# Edits to a minibinder against sirohydrochlorin cobaltochelatase

The starting design is a 91-residue minibinder that lays its first and fourth helices against its target, sirohydrochlorin cobaltochelatase from Nitrososphaerota.

Target: MTMHKTMIELVDSRVTTSLETDEINLPKKDVDVLIIGHGSKDPNAQLSIKYVVDGLKETYRNVSHCFLEIEEPNIAQGILKCEKDNPKVLVIVFYFLHEGAHVKRDIYEDLNPTLEKTSLKKVLITKHIGTDEKMIDLIIERAKEVENAN

Starting design: SKKRRRLKKRAKRLQKAFKETFKEFIPFFGQDIGIAVGDIDFDDSGLDVSGVESTNDIKNAILNYFELILPEKVKNTDFFYLFMRAIKLFF

Both binder helices meet the target helix running from Glu133 to Glu147, and the end of the first also reaches the target loop around Leu97. All structures here are predicted, and every outcome is computed from them rather than measured. Each variant edits the best binder so far, the incumbent, and is compared with it.

1. Q: Binder Glu24 touches target Met3 and forms a salt bridge with Arg142. Binder Phe25 rests on target Met3, Met135, Leu138 and Ile139, and binder Ala86 on target Ile136 and Ile139. Is Glu24Ser + Phe25Leu + Ala86Glu positive, negative or null for affinity? A: Strongly negative, by prediction. No reliable bound arrangement emerges. A lost charge pair, a lost ring or an acid among isoleucines could each be responsible.

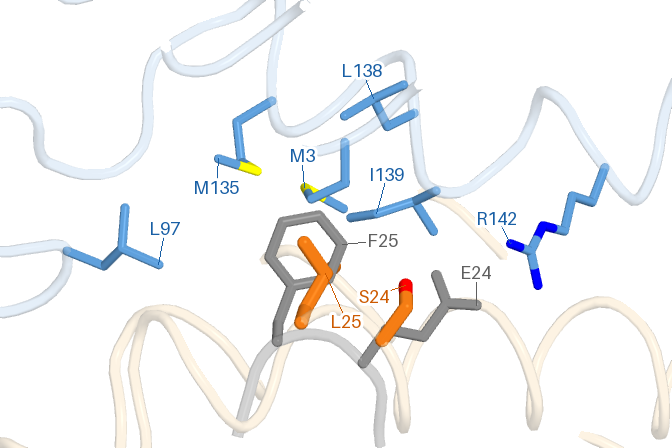
Phe25Leu and Glu24Ser, old side chains gray and new ones orange, with target residues including Met3, Met135 and Arg142 in blue. In every panel, a dashed line is a polar contact in that particular model; only those that persist from model to model count as bonds in the text.

2. Q: Leu82, on the binder's fourth helix, lies against target Met135 and Ile136. Can you tell me whether Leu82Glu damages the interface? A: No, binding is predicted to hold. Glutamate keeps target Ile136 and trades Met135 for Thr131, suggesting a site open enough to accept a charge.

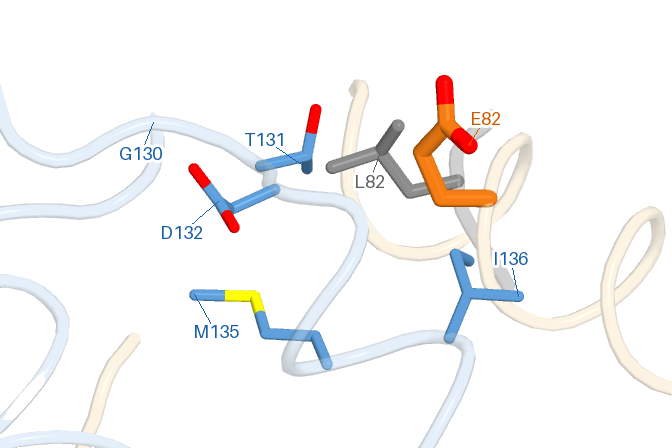
Leu82Glu beside target Thr131, Met135 and Ile136.

3. Q: Binder Leu14 touches target Glu147, binder Glu24 pairs with target Arg142, and binder Leu82 meets target Met135 and Ile136. True or false: Leu14Lys + Glu24Arg + Leu82Arg would boost affinity? A: False; predicted affinity falls sharply. The binder cannot be placed with confidence. Repulsion between binder Arg24 and target Arg142 is plausible, but the edits cannot be separated.

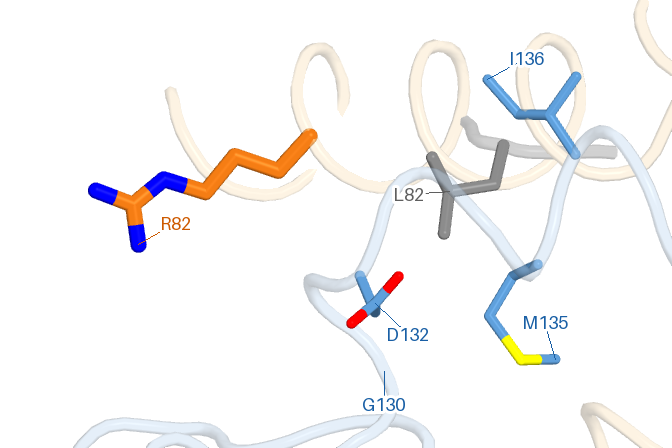
Leu82Arg, with the variant overlaid on the earlier design's pose, near target Asp132, Met135 and Ile136.

4. Q: Return to binder Leu82, against target Met135 and Ile136. Does Leu82Phe improve binding? A: No, the prediction is roughly neutral. The ring meets target Thr131, Asp132 and Ile136. With both an acid and an aromatic accepted, this position seems permissive.

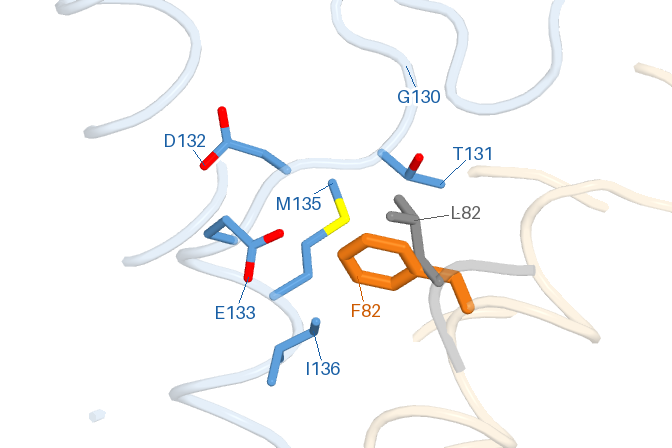
Leu82Phe beside target Thr131, Asp132 and Ile136.

5. Q: Phe79, on the binder's fourth helix, touches target Ile139. Is Phe79Trp favourable or unfavourable for binding? A: Neither; it is modelled as neutral. Tryptophan keeps target Ile139 and also reaches Leu97 and Met135, so wider contact need not bring a gain. The starting design remains the incumbent.

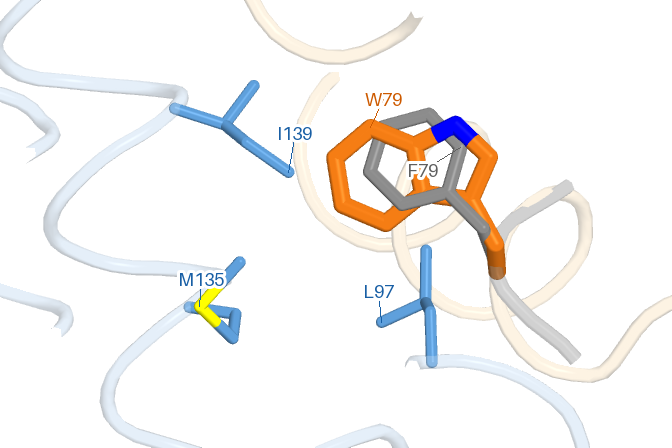
Phe79Trp with target Leu97, Met135 and Ile139.

6. Q: Ala17, on the binder's first helix, faces target Val146 and Glu147. Would you rate Ala17Gln positive, negative or null for affinity? A: Positive, by prediction, and this variant becomes the incumbent. Glutamine lies against target Arg142 and Val146 and hydrogen-bonds to the Arg142 backbone, probably using space that alanine leaves empty. Nearby, binder Arg10 replaces binder Arg13 against target Glu147.

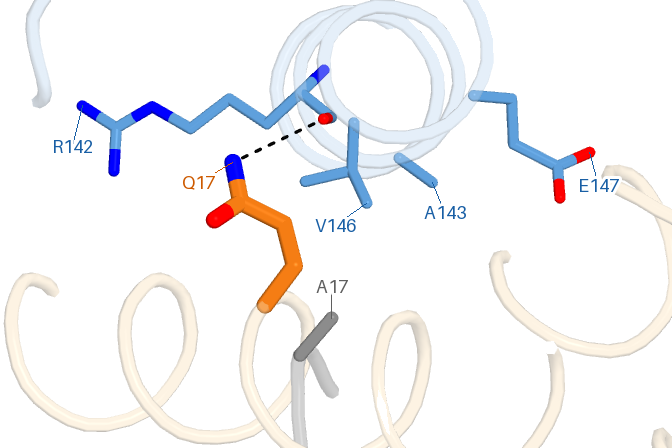
Ala17Gln with target Arg142, Ala143, Val146 and Glu147.

7. Q: Binder Gln17 now meets target Arg142 and Val146. On the binder's fourth helix, Tyr81 has no lasting target contact, and Asp78 only grazes target Leu97, His98 and Thr131. Does Gln17Val + Asp78Glu + Tyr81Lys damage the interface? A: No, predicted binding benefits, and all three edits pass into the new incumbent. Valine gives up the hydrogen bond but nestles against target Arg142, Ala143 and Val146. Binder Glu78 stays marginal and Lys81 stays clear. A snug nonpolar fit for valine is a reasonable explanation, though no edit is isolated.

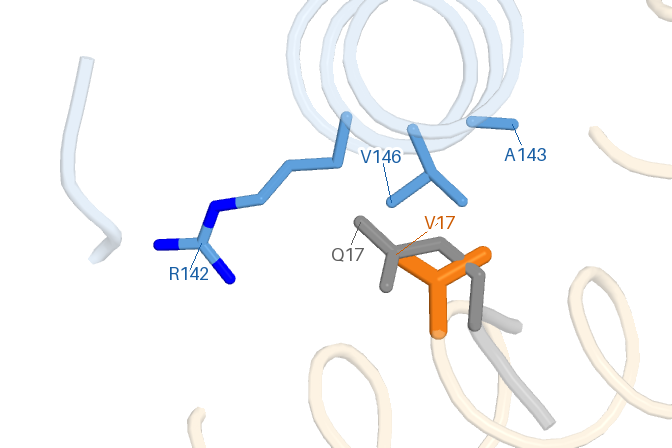
Gln17Val with target Arg142, Ala143 and Val146.

8. Q: Ala36, in a binder loop, touches target Asp42. True or false: Ala36Ser would boost affinity? A: False; computed affinity stays level. Serine keeps the same contact, and its hydroxyl apparently adds little.

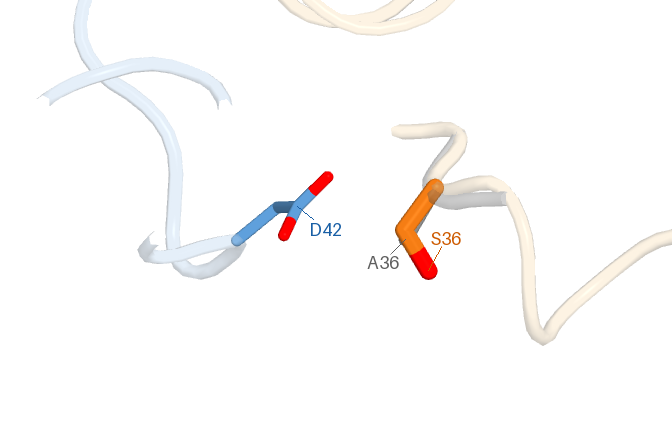
Ala36Ser beside target Asp42.

9. Q: Binder Arg10 forms a salt bridge with target Glu147. Binder Phe28 sits among target Met7, Tyr95, Phe96, Leu97, Ile129 and Met135, while binder Phe29 touches target Leu97. Does Arg10Leu + Phe28Leu + Phe29Tyr improve binding? A: No, predicted binding is far worse. The salt bridge goes, and binder Leu28 loses target Phe96, Ile129 and Met135 while gaining Met3. The tyrosine keeps target Leu97. Lost charge pairing and a poorly filled pocket are both candidate causes.

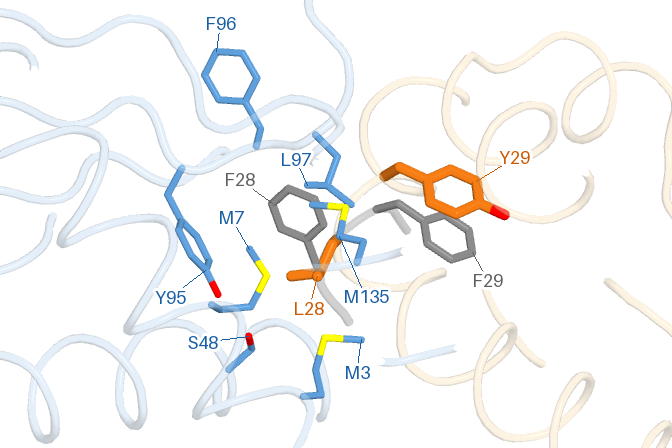
Phe28Leu and Phe29Tyr near target Met7, Tyr95, Phe96 and Leu97.

10. Q: Take binder Phe29 alone, late in the first helix against target Leu97. Is Phe29Leu favourable or unfavourable? A: Unfavourable for predicted binding. Leucine still touches target Leu97, but binder Gln31 loses its hydrogen bond to target His38, and binder Arg85 its salt bridge to target Glu133. The ring may help seat the surrounding interface.

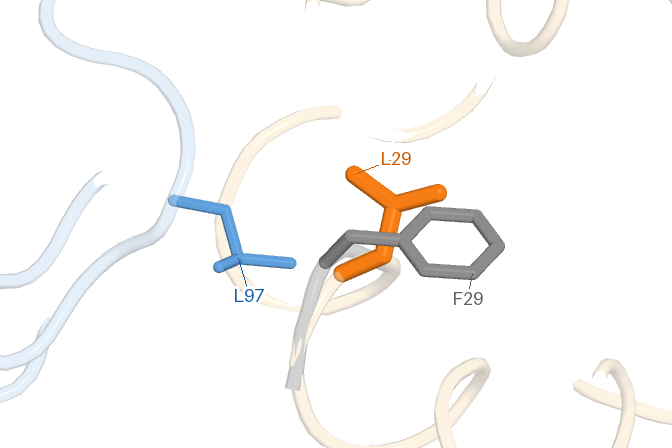
Phe29Leu beside target Leu97.

11. Q: Asp32, on the binder's first helix, hydrogen-bonds to the backbone of target Leu97 and His98. Is Asp32Gly positive, negative or null for affinity? A: Null, by prediction. Glycine loses those bonds and merely brushes target His38. Perhaps the bonds only just repay the cost of stripping water from aspartate.

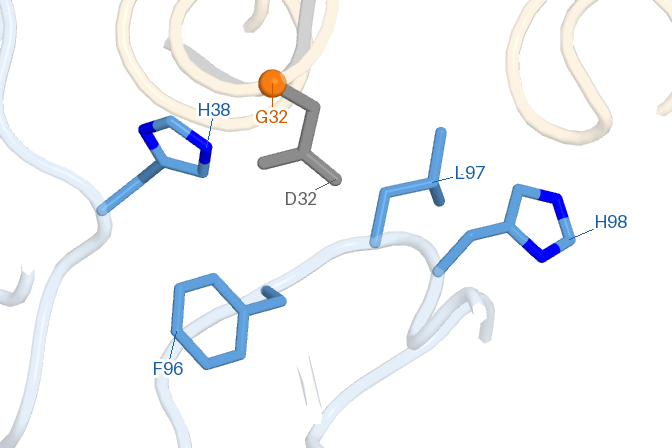
Asp32Gly with target His38, Leu97 and His98.

12. Q: Arg10, early in the binder's first helix, pairs with target Glu147. Can you tell me whether Arg10Leu alone damages the interface? A: Yes, modelled binding suffers greatly. Leucine hardly reaches the glutamate and cannot pair with its charge, so the salt bridge appears important. This edit could account for variant 9, leaving the effects of its companions there unresolved.

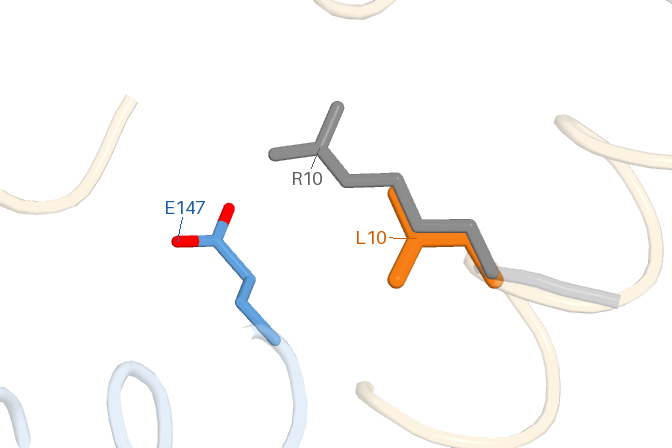
Arg10Leu beside target Glu147.

13. Q: Thr21, midway along the binder's first helix, touches target Ile139 and hydrogen-bonds to Arg142. True or false: Thr21Ile would boost affinity? A: False; predicted affinity drops steeply. Isoleucine contacts target Ile139, Arg142 and Ala143 but lacks the hydrogen bond, and binder Arg10 stops packing against target Glu147. The site seems to suit something small and polar.

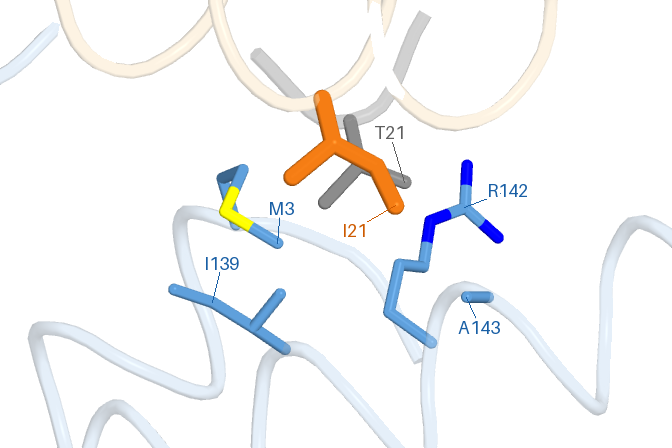
Thr21Ile with target Ile139, Arg142 and Ala143.

14. Q: Binder Phe18 rests on target Ile139 and Ala143, binder Phe25 on target Met3, Met135 and Leu138, and binder Leu82 on target Thr131, Met135 and Ile136. Does Phe18Ile + Phe25Val + Leu82Phe improve binding? A: No, computed binding is much worse. The isoleucine keeps the same partners, the valine retains only target Met3, and the new phenylalanine loses target Met135. Leu82Phe alone is neutral in the starting design, so suspicion falls on the lost rings, without singling out either.

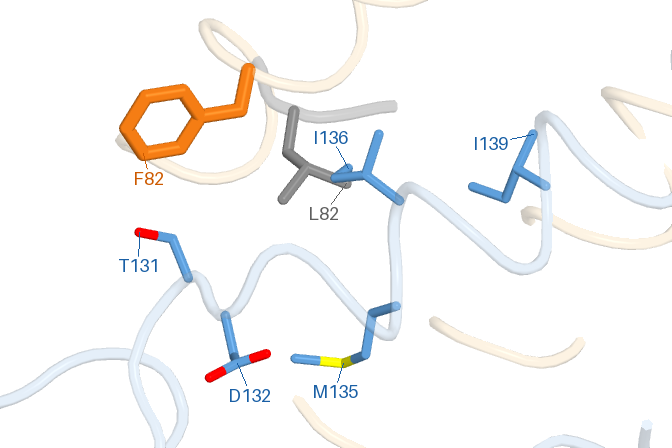
Leu82Phe near target Thr131, Met135 and Ile136.

15. Q: Consider binder Phe25 by itself, on the first helix against target Met3, Met135 and Leu138. Is Phe25Ile favourable or unfavourable? A: Strongly unfavourable for predicted binding. Isoleucine keeps those partners and adds target Leu97 and Ile139, but binder Phe28 leaves target Tyr95, Phe96 and Leu97 for Met3, His4 and Ser48. The ring at position 25 probably helps hold its neighbour in the pocket.

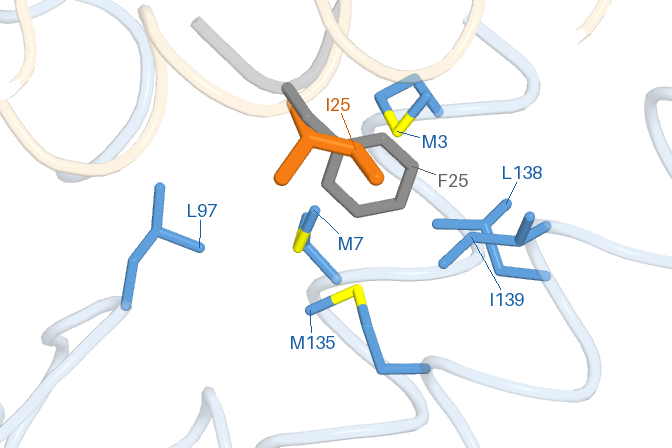
Phe25Ile among target Met3, Leu97, Met135, Leu138 and Ile139.

16. Q: Ala86, on the binder's fourth helix, sits against target Ile136 and Ile139. Would you rate Ala86Leu positive, negative or null for affinity? A: Heavily negative, by prediction. Leucine adds target Ile140, while binder Leu82 loses target Met135. The contacts alone do not explain so large a drop, though extra bulk may wedge the helices apart.

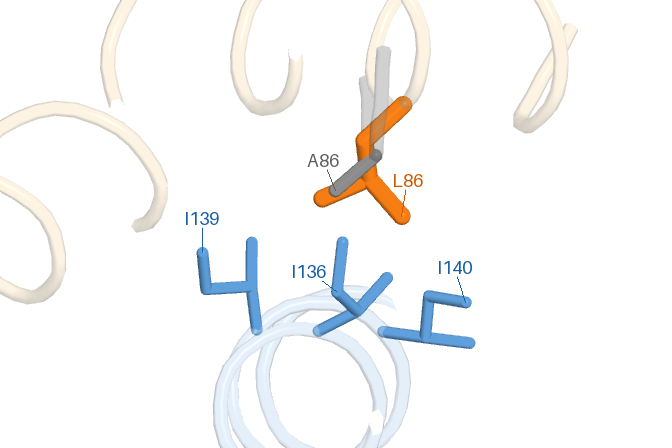
Ala86Leu against target Ile136, Ile139 and Ile140.

The best design is variant 7, which differs from the start by Ala17Val + Asp78Glu + Tyr81Lys. Its interface is confidently modelled, and its predicted binding is far better than the starting design's.

Final design: SKKRRRLKKRAKRLQKVFKETFKEFIPFFGQDIGIAVGDIDFDDSGLDVSGVESTNDIKNAILNYFELILPEKVKNTEFFKLFMRAIKLFF

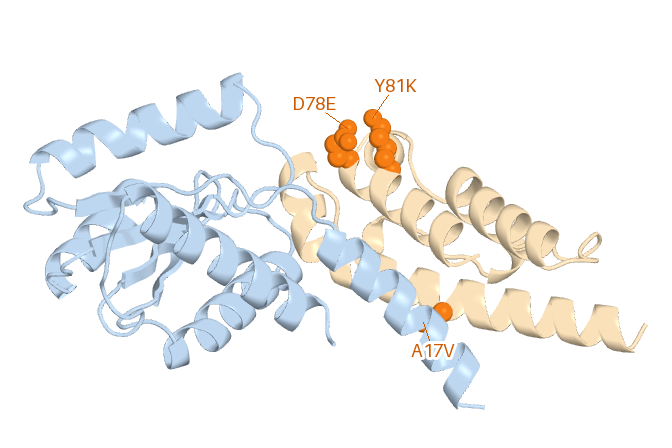
The final complex, target pale blue and binder pale orange, with side chains that differ from the start as orange spheres.

What does this target want from a binder? Along the target helix, the predictions favour binder Arg10 paired with target Glu147, and a small hydrogen-bonding residue, binder Thr21, beside target Arg142. At binder position 17 they favour more than alanine against target Arg142 and Val146: glutamine helps alone, and valine does better in company with two other edits. Toward the nonpolar patch around target Met3, Leu97 and Met135, they favour phenylalanine at binder positions 25 and 29. Binder Phe18, Glu24 and Phe28 look worth keeping, though they are changed only in combinations.

The predictions argue against removing the charge at binder position 10, replacing the rings at 25 or 29 with branched aliphatic side chains, or adding nonpolar bulk at 21 or 86, where threonine and alanine fit as they are. Binder positions 32, 36, 79 and 82 accept the single edits tried, with no predicted gain.